# Antibody Edits Against a Halobacterial Nucleotidyltransferase Domain-Containing Protein

Target, nucleotidyltransferase domain-containing protein from Halobacteria: MRLSETNLRRLRDLCLEHYREEESNIRSIILYGGAAKNFVGDEHEPGDFDLNVFFSDQASISSTHGRPEIIGEYDDLEVEVMRNRVPDGMSVRQYVEAQDSKRWRRIREEPIVCIYPGIKRETWE

Starting antibody, heavy-chain and light-chain variable domains: VH: QVQLVQSGAEVKKPGASVKLSCKASGYRLKHVYIHWVRQAPGQSLEWLGWILMENGETQYSQKFQDRVTITRDTSARTSYMELSSLRSGDTAVYFCARIQFVSAYPLLGYWGKGTLVTVSS VL: DIQMTQSPDSLAVSLGERATINCKSSQSLYNSYQGRNALAWYQQKPGQPPKVLIYWASRRLSGVPDRFSASGSGTDFTLTISSLQAADVAVYYCHQALSSRFTFGQGTKVEIK

A model of the two together, with the target as the first chain:
Amino acid sequence: MRLSETNLRRLRDLCLEHYREEESNIRSIILYGGAAKNFVGDEHEPGDFDLNVFFSDQASISSTHGRPEIIGEYDDLEVEVMRNRVPDGMSVRQYVEAQDSKRWRRIREEPIVCIYPGIKRETWE
Amino acid sequence: QVQLVQSGAEVKKPGASVKLSCKASGYRLKHVYIHWVRQAPGQSLEWLGWILMENGETQYSQKFQDRVTITRDTSARTSYMELSSLRSGDTAVYFCARIQFVSAYPLLGYWGKGTLVTVSS
Amino acid sequence: DIQMTQSPDSLAVSLGERATINCKSSQSLYNSYQGRNALAWYQQKPGQPPKVLIYWASRRLSGVPDRFSASGSGTDFTLTISSLQAADVAVYYCHQALSSRFTFGQGTKVEIK
């Protein structure tokens, strides 16, 4: 089974509804992990849907400092989010490259798909 | 589609125990919470406890914690609820329900049809 | 455990009129991580399991009619049916999910006058 753009739009909409009070402060929503790999060509089915949401510094939402938050379910799989507040004057790419955790180093080495504001491969915003 | 299939009606005498089952299907989630809730005829819903199917972690209502045990069989995708030292006041329909996460809220979104337990002498 | 108290225990409302149900918790239901109150409203019709109407105190679940609305924060919450229909005859329960130990209110039976 291969994910389609329709699937990605549904994941985007779920995430936007969850953060609707902060929607104007969302810079991008990024699919990563097994689902991103599947979308770009890998035939392995994802075990969940992993999202990174990047907020402007004006957002009242804090960055996640631990396990991802389960925000919902799609296609009987968990949808998990990491929140990221990006400082003013910094691009999402710069922010991502500044992260020093094992998780972020792994994420930077694997496929990503931007799903908000538009669906684009291999870009952070 | 998510389905919760519960075991059949039981008739018990006071002092006995009852063990009910709830088989959950139609999901691929890693974190499946099964809750048990009862309702005596014409009465309010009473929450009994939950189990996380992945690792067997449980939480119980303070009212029932001395008499309720919730377990699971991971391979059978089945949760069990055992209520001991039965009395006539335990006559009720016993529901299982699965958490459905919506906007990070843990809804009791999927319910079994319930199992009637009658406790009489 | 967090105590949930509903009022009234029952009410009779004419078709097309407003029904109002109140729920009070023994402690605040505010979830600081989500910035929202962890309260839901369930509807139960005879012979059926409950179904969700409202979550996060005021958000209507998809498919729930617009005549259902809810508000409140902290310890005081309200469910309103703006124009009662025959299909709304049911028992309504408030429910808290702030604690890992869930609790229901005692229920409010809504009938047609």

Every structure and binding outcome here comes from a prediction model and none from a laboratory measurement; residues are numbered sequentially along each chain.

## 1. Heavy-chain M53Q and E54R with light-chain Y33N

Is the variant with heavy-chain M53Q and E54R and light-chain Y33N predicted to be a stronger binder than the starting design, the first incumbent? M53 and E54 sit in CDR-H2 and Y33 in CDR-L1. None of the three has a lasting contact with the target.

Prediction: Yes, stronger. Q53 and R54 still touch nothing lasting, and N33 only grazes target R83. Elsewhere, the backbone of heavy-chain K30 gains an H-bond to target E78. Replacing a negative charge with a positive one at position 54 may suit this acidic target at longer range, but the three edits arrive together and cannot be ranked. All three carry forward.

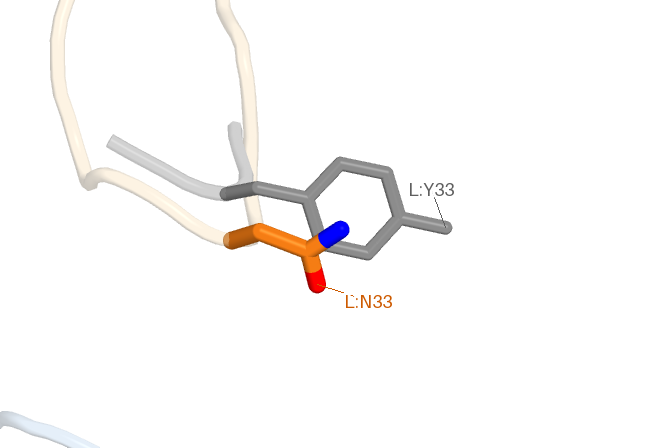
Close-up of light-chain Y33N, with the old side chain gray, the new one orange and target residues blue, though none is close enough to be drawn. Dashes in these pictures mark polar contacts in a single prediction; only those that persist from model to model count as bonds in the text.

## 2. Heavy-chain F101Y

I'm deciding whether to order the F101Y variant of this binder. Is its predicted binding better or worse than the incumbent's? F101, in CDR-H3, lies against target I70 and G72, and its backbone makes an H-bond to target E73.

Prediction: Neither, it's about the same. Y101 keeps all of those contacts and adds none. The likely reason is that the ring does the same nonpolar work with or without its hydroxyl. F101 stays in the incumbent.

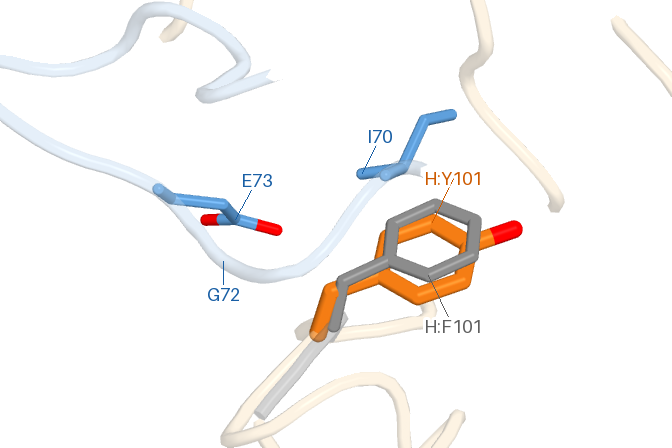
Close-up of heavy-chain F101Y with target I70, G72 and E73.

## 3. Heavy-chain R98H and Q100R

Briefly: R98H plus Q100R and predicted binding? Both positions are in CDR-H3. R98 forms a salt bridge with target E73, while Q100 only brushes the same residue.

Prediction: Impairs it. H98 has no lasting contact, R100 merely brushes E73 as Q100 did, and neighboring F101 loses its contact with target G72. The probable cause is the lost charge pairing with E73, which the new arginine at 100 does not restore. The incumbent is unchanged.

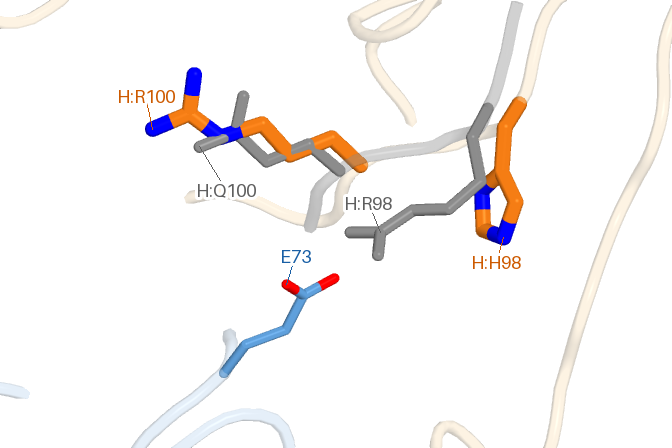
Close-up of heavy-chain R98H and Q100R with target E73.

## 4. Heavy-chain R28T

Could I trouble you to assess whether R28T is expected to turn this binder into a better or a worse one? R28, in CDR-H1, forms salt bridges with target E45 and D75. Its side chain also H-bonds to the backbone of D75 and rests against L77, and its backbone pairs with that of D76.

Prediction: A worse binder. T28 keeps only a side-chain H-bond to the backbone of target D76, although nearby L29 gains contact with D76. Threonine carries no charge, so it presumably cannot replace the pairing with E45 and D75. R28 stays.

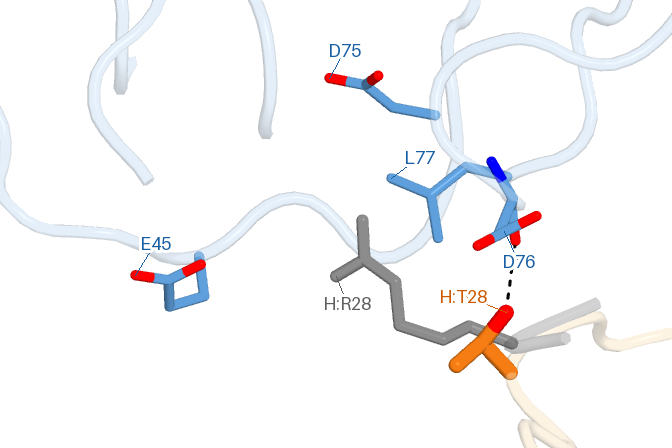
Close-up of heavy-chain R28T with target E45, D75, D76 and L77.

## 5. Heavy-chain F101L

Is F101L an upgrade over the incumbent for predicted binding? F101 still lies against target I70 and G72, with its backbone H-bonded to E73.

Prediction: Yes, it's an upgrade. L101 keeps the backbone H-bond and touches I70, I71, G72 and E73. Light-chain R59 gains a salt bridge with target E17, and heavy-chain L29 gains contact with D76. In exchange, H31 loses contact with I70, S103 loses its side-chain H-bond to H18, and A104 loses contact with E69. The wider nonpolar contact is a plausible reason for the gain. L101 joins the incumbent.

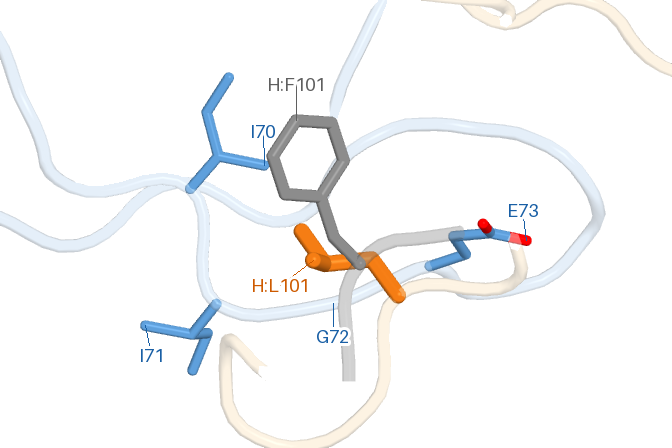
Close-up of heavy-chain F101L with target I70, I71, G72 and E73.

## 6. Heavy-chain A104Y

Determine whether the A104Y variant retains, exceeds, or falls short of the predicted binding of the incumbent. A104 is a small CDR-H3 residue whose backbone pairs with the backbone of target I71.

Prediction: Falls far short of it. The model does not place the edited complex reliably, so there are no new contacts to interpret. Tyrosine's bulk may simply not fit where alanine sits so close to the target. A104 stays.

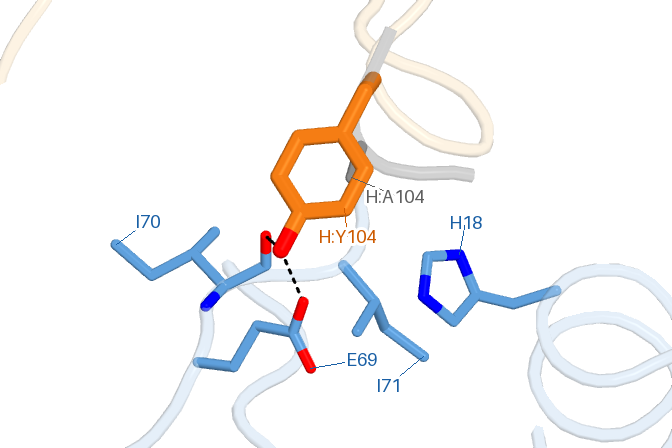
Close-up of heavy-chain A104Y with target H18, E69, I70 and I71.

## 7. Heavy-chain Y27H and L29N

Is the Y27H and L29N variant predicted to be a stronger binder? Both residues are in CDR-H1. Y27 only skims target D76, while L29 lies against E73, D76, L77 and E78 and pairs with D76 through its backbone.

Prediction: No, it's a weaker binder. H27 still only skims D76. N29 gains a side-chain H-bond to E73 and keeps its backbone pairing, but no longer touches L77. R98 picks up a salt bridge with D76, while H31 loses its backbone H-bond to E78. Polar asparagine is probably a poorer match for the nonpolar L77, though the pair of edits is not separated. The incumbent stands.

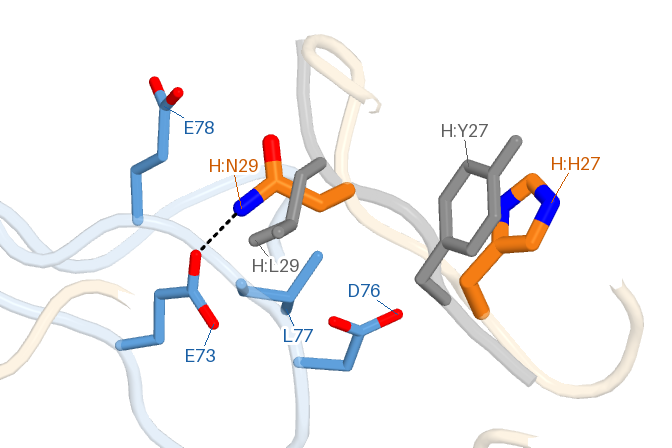
Close-up of heavy-chain L29N and Y27H with target E73, D76, L77 and E78.

## 8. Heavy-chain I99L, L101F and V102N

I'm deciding whether to order the I99L, L101F and V102N variant. Is its predicted binding better or worse than the incumbent's? All three sit in CDR-H3. L101 touches target I70, I71, G72 and E73 and has its backbone H-bond to E73; I99 grazes E73, and V102 grazes I71.

Prediction: Worse; binding drops by a large margin. L99 and N102 graze the same residues as before. F101 keeps the backbone H-bond but touches only I70, and light-chain R59 loses its contacts with E17. Reduced nonpolar contact at 101 may contribute, but the trio hides which edit matters most. None is kept.

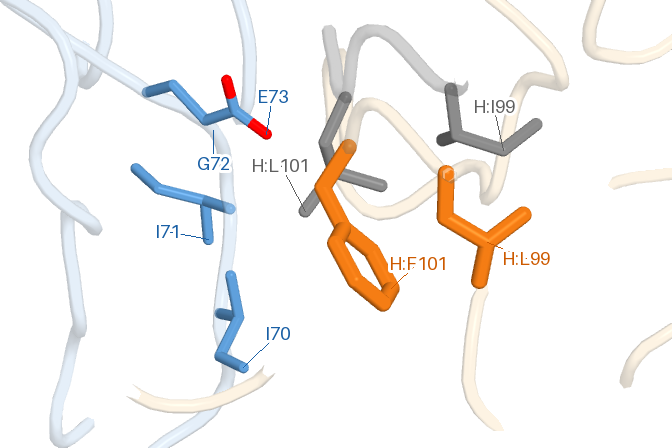
Close-up of heavy-chain L101F and I99L with target I70, I71, G72 and E73.

## 9. Heavy-chain L101S with light-chain R59E

Briefly: L101S plus R59E and predicted binding? L101 makes its broad contact with I70, I71, G72 and E73. Light-chain R59, in CDR-L2, forms salt bridges with target E17 and E21 and also lies against R20, a like charge.

Prediction: Impairs it, severely. S101 touches only G72, though its backbone still H-bonds to E73. E59 now forms a salt bridge with R20 but loses E17 and E21, and light-chain R36 loses its own salt bridge with E21. A negative charge near two target glutamates is likely unfavorable; how much the serine adds is unknown. The incumbent keeps L101 and R59.

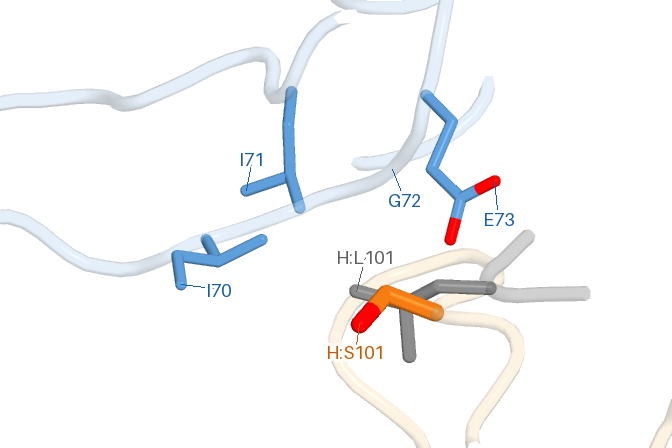
Close-up of heavy-chain L101S with target I70, I71, G72 and E73.

## 10. Heavy-chain R98W

Could I trouble you to assess whether R98W is expected to make this a better or a worse binder? R98, in CDR-H3, holds its salt bridge with target E73.

Prediction: A far worse binder. W98 finds no lasting contact, and R28 loses its backbone pairing with D76. Tryptophan is large but uncharged, so it likely cannot stand in for arginine opposite a glutamate. R98 stays.

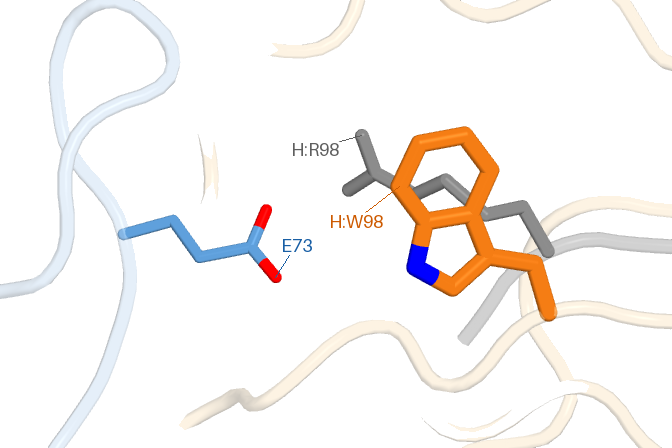
Close-up of heavy-chain R98W with target E73.

## 11. Heavy-chain I99V and L101R with light-chain Q34Y

Is the combination of I99V, L101R and Q34Y an upgrade over the incumbent for predicted binding? I99 grazes target E73, L101 covers I70, I71, G72 and E73, and light-chain Q34, in CDR-L1, H-bonds to E69.

Prediction: No, it's a sideways move. V99 still grazes E73. R101 touches only I70 but keeps the backbone H-bond to E73. Y34 keeps the H-bond to E69 and adds contact with H18 and E69. The new tyrosine contacts may offset what is lost at 101, though the candidate cannot prove it. The incumbent is unchanged.

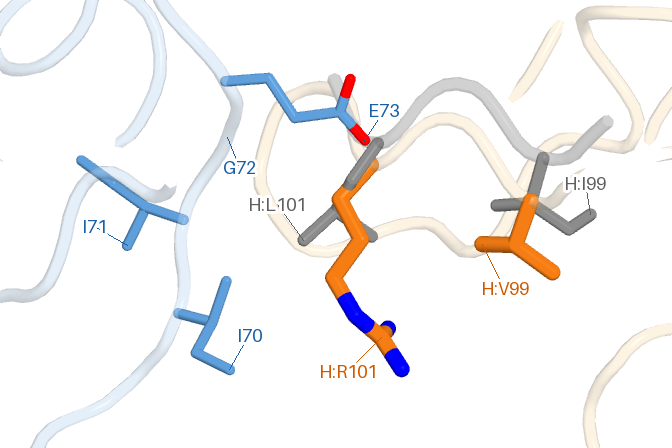
Close-up of heavy-chain L101R and I99V with target I70, I71, G72 and E73.

## 12. Heavy-chain R28K and A104M

Determine whether the R28K and A104M variant retains, exceeds, or falls short of the predicted binding of the incumbent. R28 pairs with target E45 and D75 and rests against L77; A104 pairs with I71 through its backbone.

Prediction: Falls far short of it. K28 keeps E45 and L77 but loses D75. M104 keeps the backbone pairing and adds contact with H18, E69 and I71, yet light-chain Q34 loses its H-bond to E69. These contacts do not explain so large a drop; the larger side chain at 104 may disturb its surroundings. Both edits are dropped.

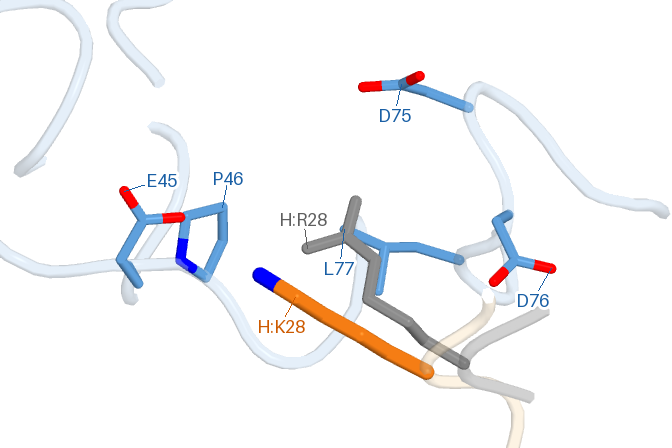
Close-up of heavy-chain R28K with target E45, P46, D75, D76 and L77.

## 13. Heavy-chain R28H and L29I with light-chain R59G

Is the R28H, L29I and R59G variant predicted to be a stronger binder? R28 pairs with E45 and D75, L29 lies against E73, D76, L77 and E78, and light-chain R59 pairs with E17 and E21.

Prediction: No, it's a far weaker binder. H28 keeps only its backbone pairing with D76, and G59 touches nothing lasting. I29 retains most of leucine's contacts, losing only its packing against D76. Light-chain R36 also loses its salt bridge with E21. Weakened positive charge opposite target acids is the likeliest theme, though the edits are not separated. The incumbent stands.

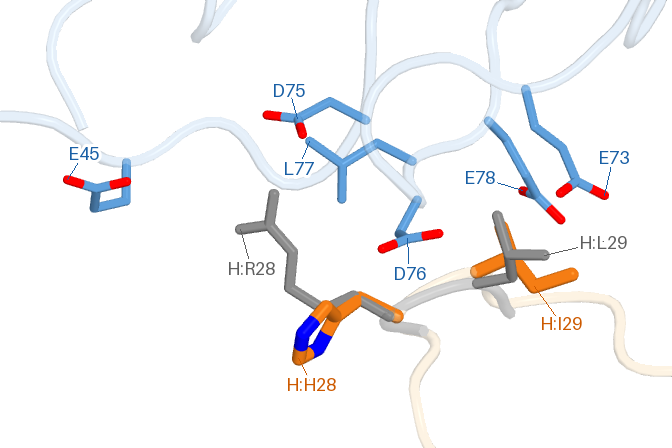
Close-up of heavy-chain L29I and R28H with target E45, E73, D75, D76, L77 and E78.

## 14. Heavy-chain K30N and L101F with light-chain Q34I

I'm deciding whether to order the K30N, L101F and Q34I variant. Is its predicted binding better or worse than the incumbent's? K30, in CDR-H1, forms a salt bridge with target D48, and its backbone H-bonds to E78. L101 covers I70, I71, G72 and E73, and light-chain Q34 H-bonds to E69.

Prediction: Worse; binding drops sharply. The modelled complex is too uncertain to read any new contacts. Asparagine lacks the charge to pair with D48, which may be part of the loss, but no single edit can be blamed. None carries forward.

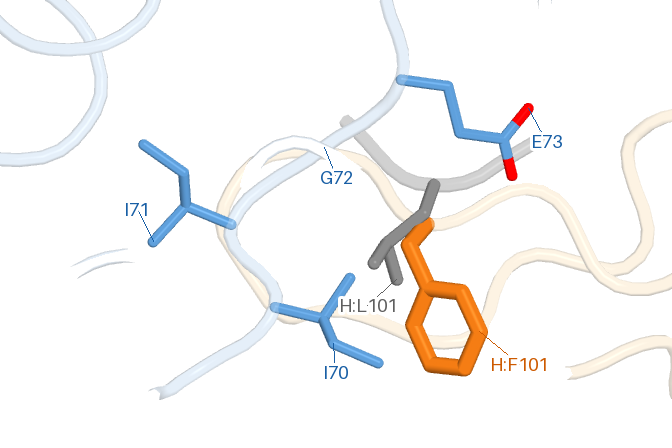
Close-up of heavy-chain L101F with target I70, I71, G72 and E73.

## 15. Heavy-chain Y110W

Briefly: Y110W and predicted binding? Y110, in CDR-H3, makes only fleeting contact with target E73.

Prediction: No effect worth noting. W110 has no lasting contact at all. With so little contact to lose, one aromatic residue probably serves as well as the other. Y110 stays.

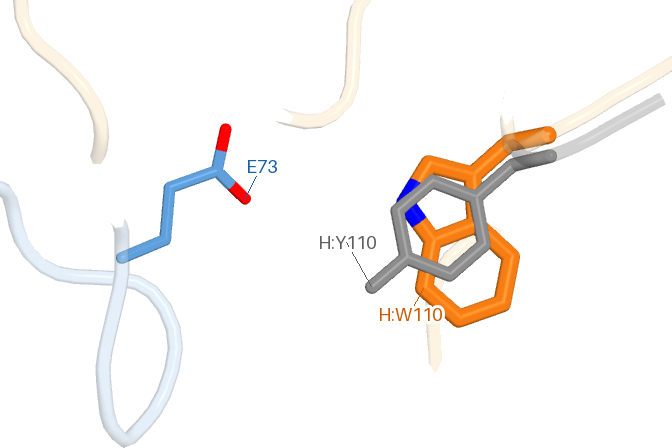
Close-up of heavy-chain Y110W with target E73.

## 16. Heavy-chain L29W and L101I

Could I trouble you to assess whether L29W plus L101I is expected to give a better or a worse binder? L29 lies against E73, D76, L77 and E78, with a backbone pairing to D76; L101 covers I70, I71, G72 and E73.

Prediction: A worse binder. W29 loses every lasting contact. I101 still touches I70, I71 and G72, but loses E73 and the backbone H-bond to it. R28 and H31 also lose H-bonds nearby. Tryptophan may be too bulky for leucine's place, although the isoleucine could share the blame. The incumbent keeps both leucines.

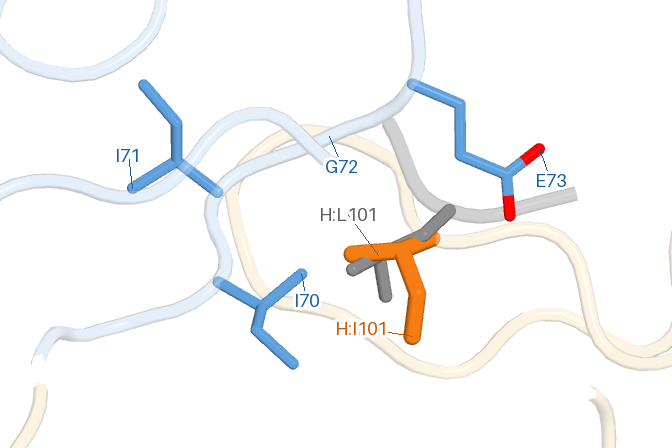
Close-up of heavy-chain L101I with target I70, I71, G72 and E73.

## 17. Heavy-chain L101Y and P106K

Is L101Y plus P106K an upgrade over the incumbent for predicted binding? L101 covers I70, I71, G72 and E73, with its backbone H-bond to E73. P106, also in CDR-H3, has no lasting contact with the target.

Prediction: Yes, it's an upgrade. Y101 keeps the backbone H-bond and contact with I70, G72 and E73, but gives up I71. K106 touches nothing lasting. H31 regains I70, and S103 and light-chain R36 each gain a side-chain H-bond to H18. The added positive charge at 106 may help near so acidic a target, but the contacts do not settle which edit matters. Both are kept.

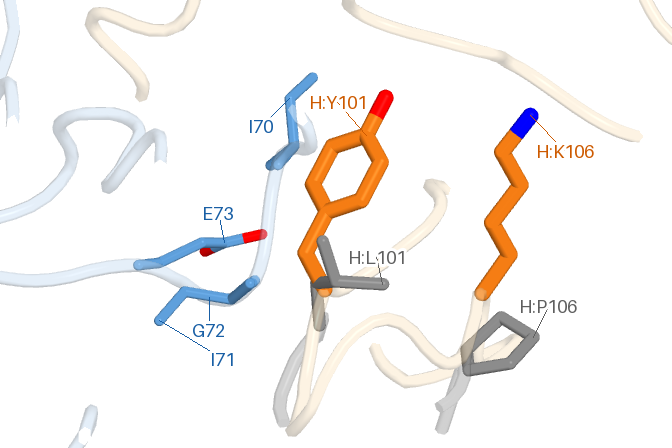
Close-up of heavy-chain L101Y and P106K with target I70, I71, G72 and E73.

The overall best is this last candidate, carrying heavy-chain M53Q, E54R, F101Y and P106K and light-chain Y33N. Its predicted binding is far stronger than that of the starting design, with a confidently modelled interface.

Final antibody, heavy-chain and light-chain variable domains: VH: QVQLVQSGAEVKKPGASVKLSCKASGYRLKHVYIHWVRQAPGQSLEWLGWILQRNGETQYSQKFQDRVTITRDTSARTSYMELSSLRSGDTAVYFCARIQYVSAYKLLGYWGKGTLVTVSS VL: DIQMTQSPDSLAVSLGERATINCKSSQSLYNSNQGRNALAWYQQKPGQPPKVLIYWASRRLSGVPDRFSASGSGTDFTLTISSLQAADVAVYYCHQALSSRFTFGQGTKVEIK

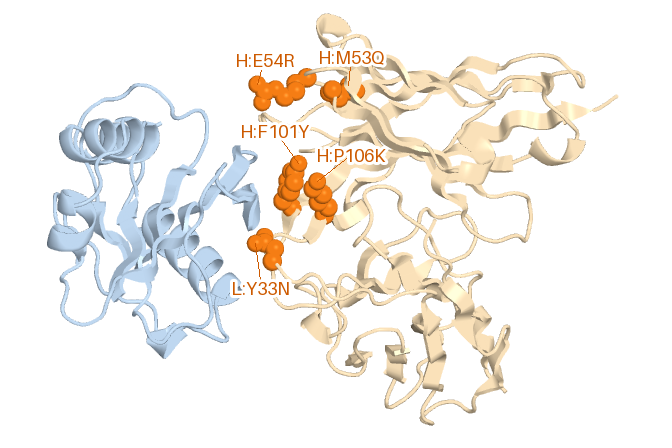
The whole final complex, with the target pale blue, the binder pale orange and the side chains that differ from the start as orange spheres.

## What this target wants from a binder

The predictions favor positive charge facing the target's acidic residues. Heavy-chain R28, opposite E45 and D75, and R98, opposite E73, have the clearest support: each loses when edited alone. Light-chain R59, near E17 and E21, and heavy-chain K30, opposite D48, look similar, but their edits are tested only in company.

Heavy-chain L29 appears to need a medium-sized nonpolar side chain against L77; asparagine and tryptophan both appear in weaker candidates. Position 101 seems to want contact with I70 and G72 while its backbone holds E73. Leucine is predicted to beat phenylalanine there when tested alone, while tyrosine matches phenylalanine alone and wins alongside K106. Serine appears only in a losing pair, and arginine only breaks even in company.

Heavy-chain A104 is best left small: tyrosine alone is predicted to be very damaging, and methionine fares badly alongside R28K. Light-chain Q34 supplies an H-bond to E69, and tyrosine is tolerated there in company.

Residues without direct contact can still matter, since Q53, R54, N33 and K106 all arrive in improving groups, though none is proven individually. The main things the predictions advise against are removing arginines that face acids, placing negative charge near E17 and E21, and adding bulk at 104.